# Swaps in a nanobody against a DUF6916 protein

The target is a DUF6916 domain-containing protein from the Telluria group.

Target sequence: MSTVVSYFQARLGAEFLIAGSALSLVLTEVQPTANPCAFALTFQGPATPELEQQTIILERNGDDAIAIFIVPAGCNSAGMLYHAVFNN

Starting nanobody, numbered sequentially along the chain: EVQLLESGGGEVQPGGSLRLSCAASGFTISNYYMSWYRQAPGKQREWVSTILPDGSTHYAESVKGRFTISRDNAKNTLYLQMSSLRAEDTAVYYCAKHDEDGGVVFLGGSGYWGQGTLVTVKP

Every structure and binding verdict here is a prediction from a modeled interface, not a measurement.

## Design 1

Binder Tyr59 to Trp with Leu107 to Gln is predicted to be worse. In CDR3, Leu107 rests against target Ile57 and Ala65, while Tyr59 in CDR2 only grazes target Ala19 and Glu59. The variant cannot be placed reliably. A polar amide on that greasy patch is the likelier culprit, though the swaps are not separated.

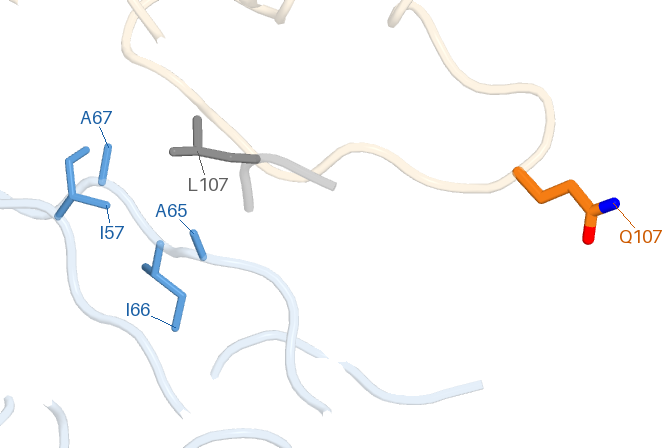
Leu107 to Gln overlaid on the earlier pose, with the old side chain gray, the new one orange, and target Ile57, Ala65, Ile66 and Ala67 blue. Only one of the repeated predictions is pictured each time, with dashes for its possible hydrogen bonds; the text counts only contacts that most of the models share.

## Design 2

Against the working design, binder Tyr33 to Phe is computed to be worse. This CDR1 tyrosine lies against target Ala67, and without its hydroxyl the binding mode becomes uncertain. Phenylalanine should be able to pack similarly, so the contacts do not explain the loss.

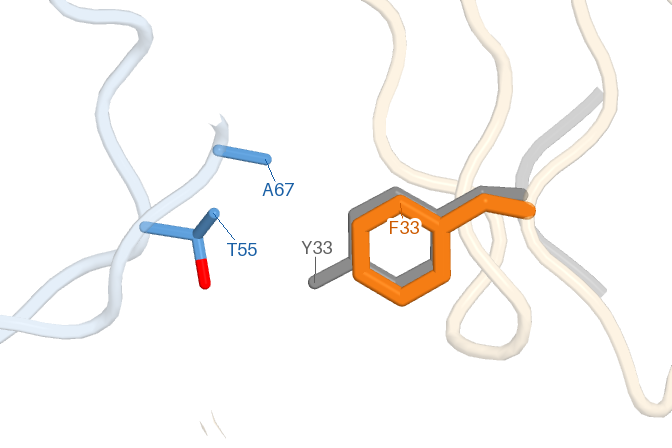
Tyr33 to Phe beside target Thr55 and Ala67.

## Design 3

The variant with Leu107 to Phe and Gly109 to Arg behaves in the model as an improved binder. Phe107 keeps leucine's contacts with target Ile57 and Ala65, including the main-chain hydrogen bond to Ala65, and also reaches Ala67. The broader ring plausibly covers these small hydrophobic side chains more fully, although Arg109 may contribute. It skims target Ser2 and Tyr7, where glycine skimmed Asp64.

Elsewhere, binder Asp101 picks up target Val4, and binder Trp47 loses target Ala65. Both swaps enter the working design.

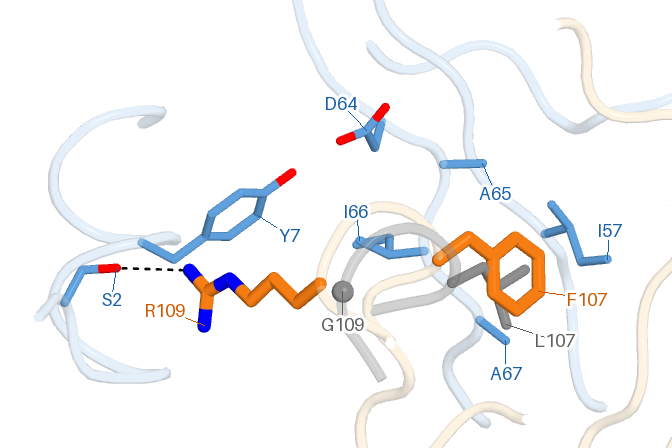
Leu107 to Phe and Gly109 to Arg among target Ser2, Tyr7, Ile57 and Asp64 through Ala67.

## Design 4

For binder Tyr59 to Ser with Phe107 to Val, the prediction is far worse. Tyr59 has only a glancing contact with target Gly20, whereas Phe107 spans target Ile57, Ala65 and Ala67. No dependable complex emerges. Valine is hydrophobic but probably too short to cover that surface, and losing the ring at 59 may add to the cost.

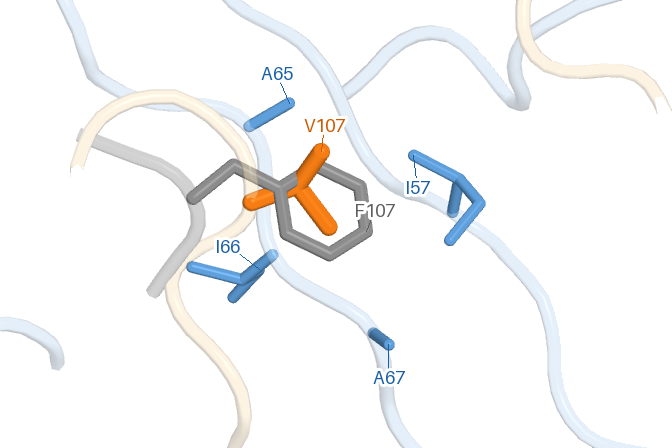
Phe107 to Val against target Ile57, Ala65, Ile66 and Ala67.

## Design 5

Relative to the working design, binder Phe106 to Asp is predicted to be much worse. The ring sits against Val4 and Tyr7 of the target helix and Ile66 of a target strand. Aspartate gives no convincing pose, presumably because it removes that packing and brings a charge to a largely nonpolar site.

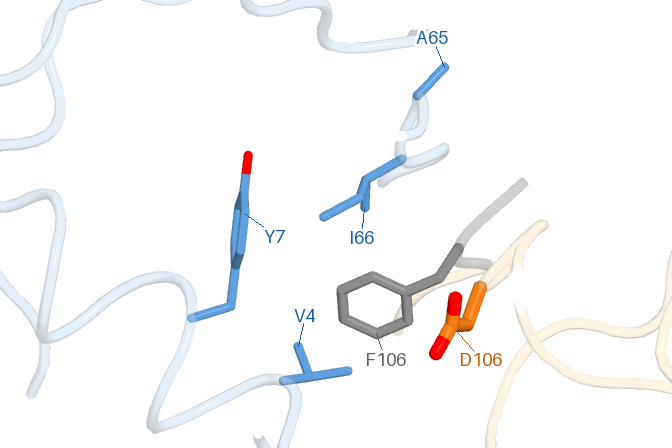
Phe106 to Asp near target Val4, Tyr7, Ala65 and Ile66.

## Design 6

The variant with Tyr33 to Arg, Gly102 to Tyr and Gly103 to Arg models as a severely compromised binder. In the working design, Tyr33 contacts target Ala67, Gly103 brushes it, and Gly102 makes a backbone hydrogen bond with target Asn87. The new arrangement is uncertain. Two bulky replacements for glycine could distort CDR3, but the change at 33 is also suspect, given design 2.

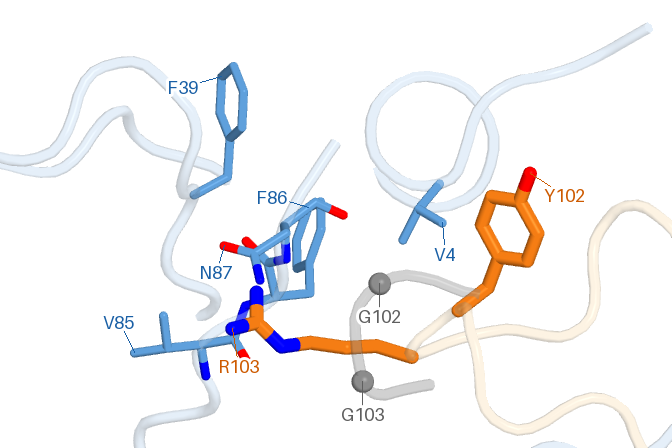
Gly102 to Tyr and Gly103 to Arg overlaid on the earlier pose, with target Val4, Phe39, Val85, Phe86 and Asn87.

## Design 7

Binder His58 to Gly with Arg109 to Ser is predicted to be far worse. His58 in CDR2 leans on target Ile57, while Arg109 only skirts target Ser2 and Tyr7. The variant finds no secure placement. Removing the imidazole probably uncovers part of Ile57, though I cannot separate that from the loss of arginine.

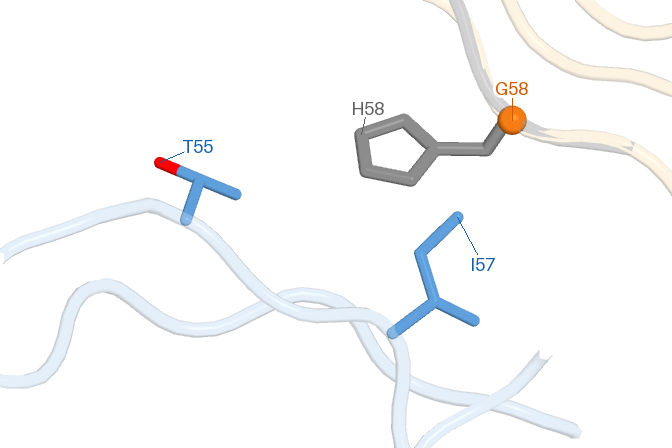
His58 to Gly overlaid on the earlier pose, beside target Thr55 and Ile57.

## Design 8

Compared with the working design, binder His58 to Pro with Phe106 to Leu is computed to be much worse. Both swaps remove a ring from the interface, one from target Ile57 and the other from target Val4, Tyr7 and Ile66. With no trustworthy pose, either explanation stays open: proline may strain the CDR2 backbone, and leucine may underfill the phenylalanine site.

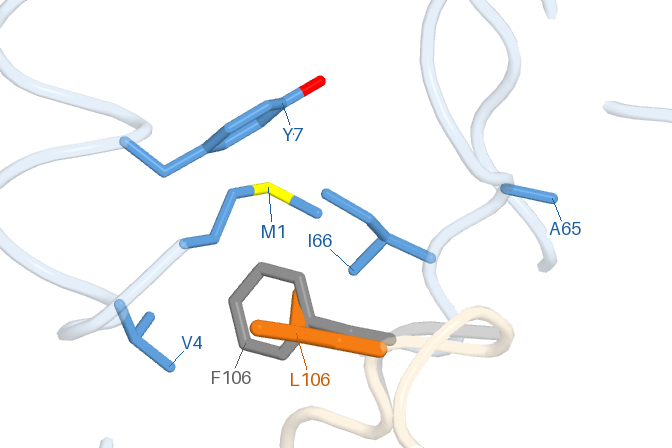
Phe106 to Leu among target Met1, Val4, Tyr7, Ala65 and Ile66.

## Design 9

The Phe106 to Trp variant behaves in the model as a much poorer binder. Phenylalanine fits against target Val4, Tyr7 and Ile66, but tryptophan leaves the complex poorly defined. Since this is a lone swap, aromatic character is evidently not enough. The indole is probably too large, or awkwardly shaped, for the space between helix and strand.

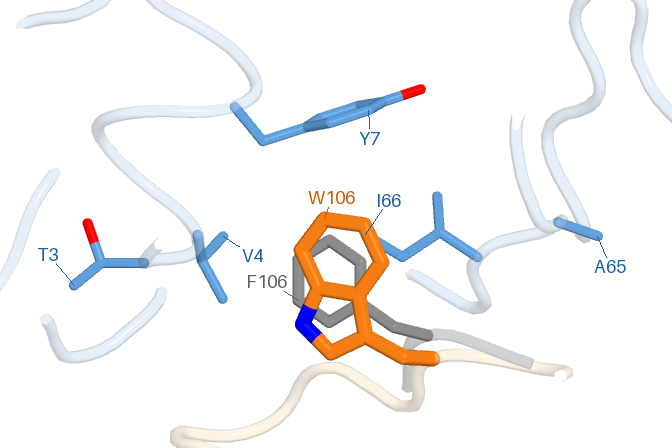
Phe106 to Trp among target Thr3, Val4, Tyr7, Ala65 and Ile66.

## Design 10

For binder Gly102 to Ala, the prediction is worse. The new methyl group touches target Val4, but the main-chain hydrogen bond with target Asn87 disappears. Glycine likely permits a backbone conformation or close approach that this bond needs, and a small hydrophobic contact seems poor compensation.

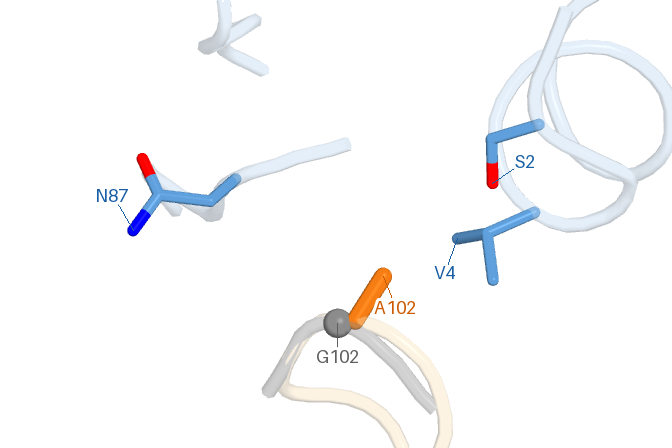
Gly102 to Ala near target Ser2, Val4 and Asn87.

## Design 11

Against the working design, binder Tyr33 to Phe with Phe107 to Glu is predicted to be far worse. Both original rings contact target Ala67, and Phe107 also covers Ile57 and Ala65. The model cannot settle on a complex. The swap at 33 was already unfavorable alone, and a carboxylate on this hydrophobic patch probably compounds it.

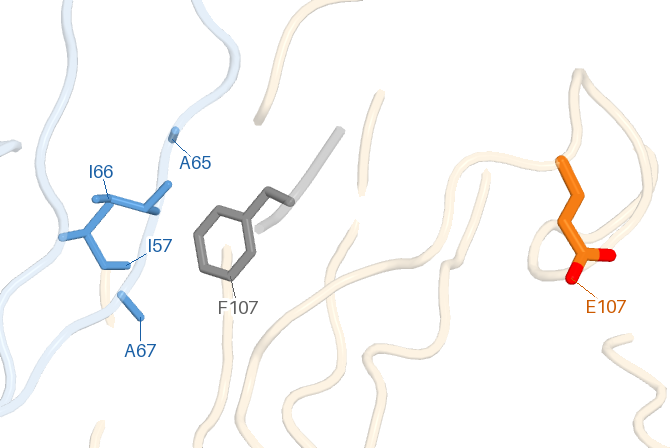
Phe107 to Glu overlaid on the earlier pose, facing target Ile57, Ala65, Ile66 and Ala67.

## Design 12

The Gly108 to Lys variant models as an improved binder. Glycine hardly engages target Asp64 and Ala65, whereas lysine lies against Asp64 and hydrogen-bonds to it through its backbone. The backbones of binder Phe107 and Arg109 now bond to Asp64 too. Phe107 also gains target Ile66, while binder Val104 loses target Phe8.

A positive charge suits an acidic neighbor, but no lysine salt bridge appears, so the gain may come from how the loop settles around Asp64. Lys108 joins the working design.

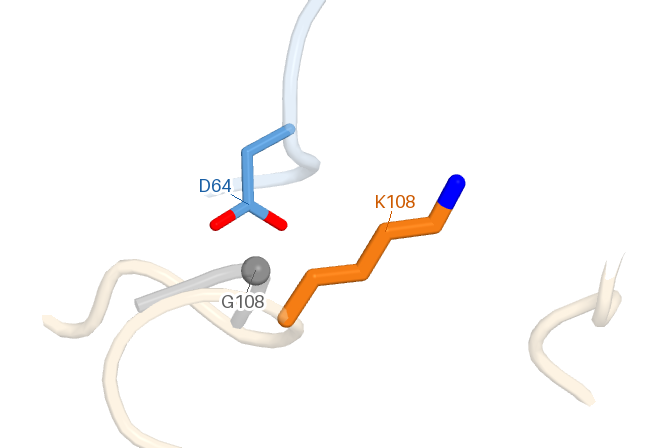
Gly108 to Lys beside target Asp64.

## Design 13

Binder Val104 to Phe with Phe107 to Tyr is predicted to be much worse. Val104 nestles among target Val4, Ile68 and Phe86, and Phe107 covers target Ile57 and Ala65 through Ala67. The variant has no reliable placement. A ring may overfill the valine site, or the added hydroxyl at 107 may be buried without a partner.

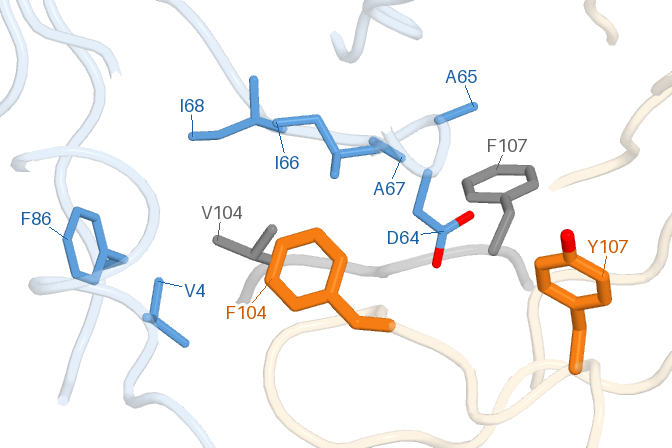
Val104 to Phe and Phe107 to Tyr overlaid on the earlier pose, with target Val4, Asp64 through Ile68, and Phe86.

## Design 14

Set beside the working design, binder Asn31 to Arg is computed to be about equivalent. Neither side chain at this CDR1 position makes a persistent contact with the target, which fits the lack of effect. The working design keeps Asn31.

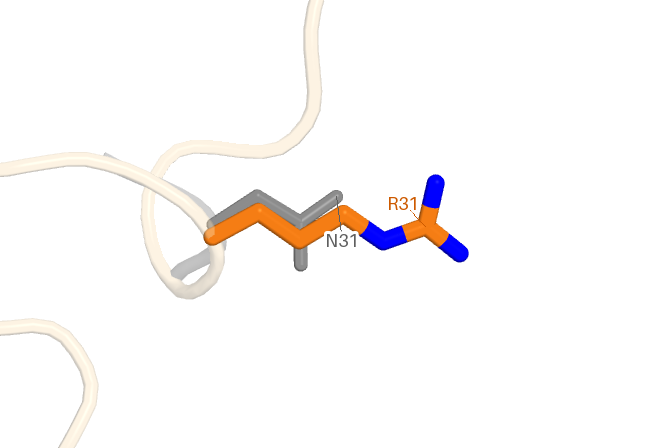
Asn31 to Arg, with no target residue near enough to draw.

## Design 15

The variant with Asp101 to Ile and Arg109 to Gly behaves in the model as a weaker binder. Ile101 still touches target Val4, and Gly109 retains the backbone hydrogen bond to target Asp64. Binder Val104 trades target Val4 for Phe8. These small shifts do not explain the result well, though a more flexible loop or less positive charge near Asp64 could matter.

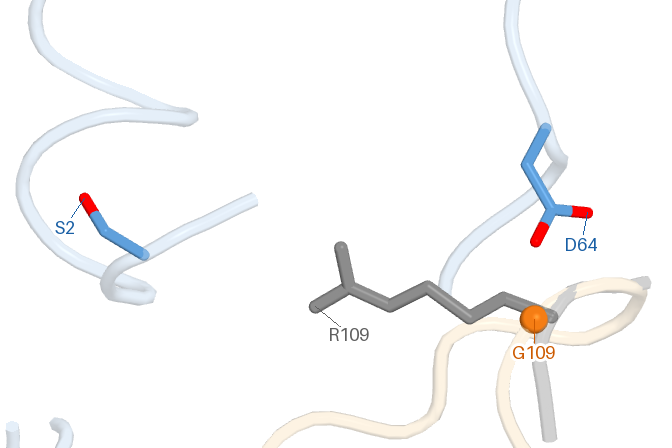
Arg109 to Gly near target Ser2 and Asp64.

## Design 16

For binder Ile29 to Phe, Asp101 to Tyr and Ser110 to Asp together, the prediction is far better. Positions 29 and 110 have no lasting target contact before or after, and Tyr101 merely brushes target Val4, where aspartate packed.

The new contacts lie elsewhere: binder Thr50 meets target Ile57, and binder Val104 adds target Phe8 and Ile66. Meanwhile, binder Phe106 releases target Val4, and the backbones of binder Phe107 and Lys108 lose their bonds to target Asp64. I suspect the loops reseat to improve hydrophobic packing, but no single swap can take the credit. All three enter the working design.

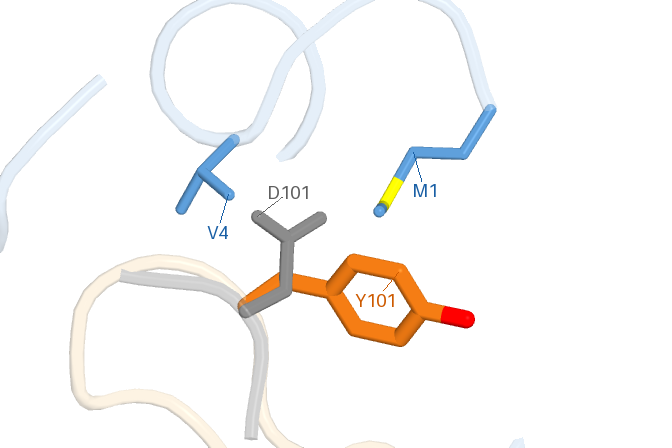
Asp101 to Tyr near target Met1 and Val4.

## Design 17

Relative to the working design, binder Leu52 to Tyr with Phe106 to Tyr is predicted to be far worse. Leu52 in CDR2 contacts target Thr55, and Phe106 now sits against target Met1, Tyr7 and Ile66. No clear binding mode survives. A poorly accommodated hydroxyl would fit the other results at 106, but crowding at 52 is also possible.

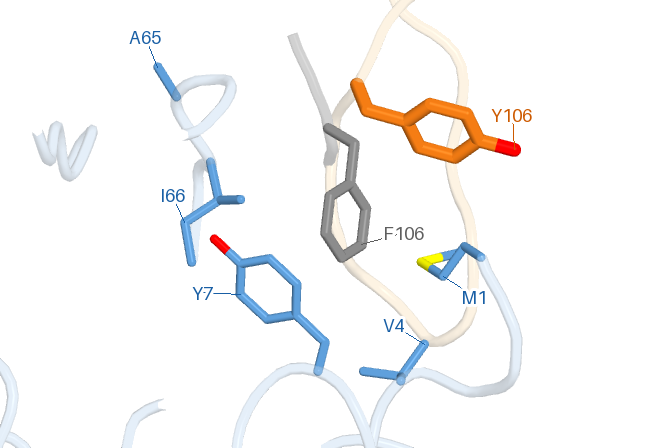
Phe106 to Tyr overlaid on the earlier pose, among target Met1, Val4, Tyr7, Ala65 and Ile66.

## Design 18

The variant with Tyr59 to Asn and Val104 to Trp models as a badly compromised binder. Tyr59 only grazes target Gly20, but Val104 is surrounded by target Val4, Phe8, Ile66, Ile68 and Phe86. The variant cannot be positioned with confidence. Tryptophan probably overfills this pocket, although the swap at 59 may share the blame.

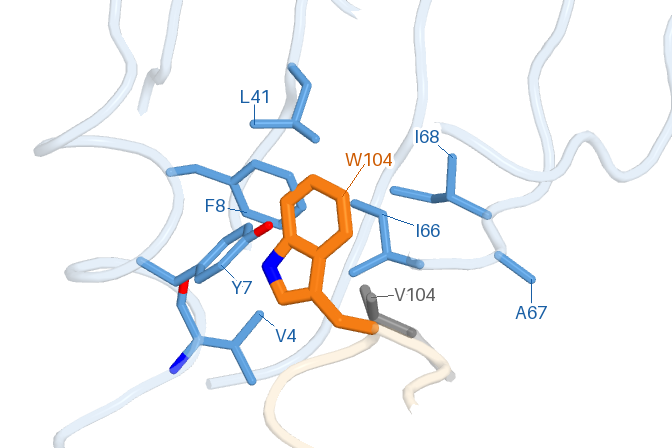
Val104 to Trp overlaid on the earlier pose, among target Val4, Tyr7, Phe8, Leu41 and Ile66 through Ile68.

## The final design

Design 16 is the best overall, with a confidently modeled interface and much better predicted binding than the start. It carries Ile29 to Phe, Asp101 to Tyr, Leu107 to Phe, Gly108 to Lys, Gly109 to Arg and Ser110 to Asp.

Final sequence: EVQLLESGGGEVQPGGSLRLSCAASGFTFSNYYMSWYRQAPGKQREWVSTILPDGSTHYAESVKGRFTISRDNAKNTLYLQMSSLRAEDTAVYYCAKHDEYGGVVFFKRDGYWGQGTLVTVKP

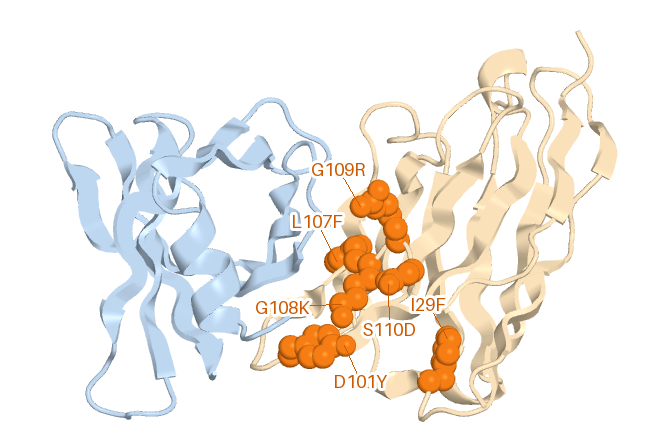
The whole final complex, with the target pale blue, the binder pale orange and side chains that differ from the start as orange spheres.

## What this target wants from a binder

The predictions favor a CDR3 that pairs with the target's backbone, joining binder Gly102, Val105 and Phe107 to target Asn87, Ala67 and Ala65, respectively. Closely fitted hydrophobic side chains accompany those bonds: a compact valine at 104, phenylalanine at 106 between helix and strand, and phenylalanine at 107 across target Ile57 and the nearby alanines.

Beside target Asp64, the models favor binder Lys108 and Arg109, the latter forming a salt bridge in the final complex. Binder Tyr33, Trp47, Thr50, Leu52 and His58 cover the surface around target Thr55 and Ile57, while binder Lys64 hydrogen-bonds to target Gly20. Binder Phe29, Tyr101 and Asp110 are favored as a set, apparently for indirect reasons.

The predictions argue against replacing binder Phe106, even with another aromatic, against removing the Tyr33 hydroxyl, and against adding a side chain at Gly102. Large rings at 104, short or polar residues at 107, and replacements of His58 or Tyr59 also look unfavorable, though that evidence comes only from combined swaps.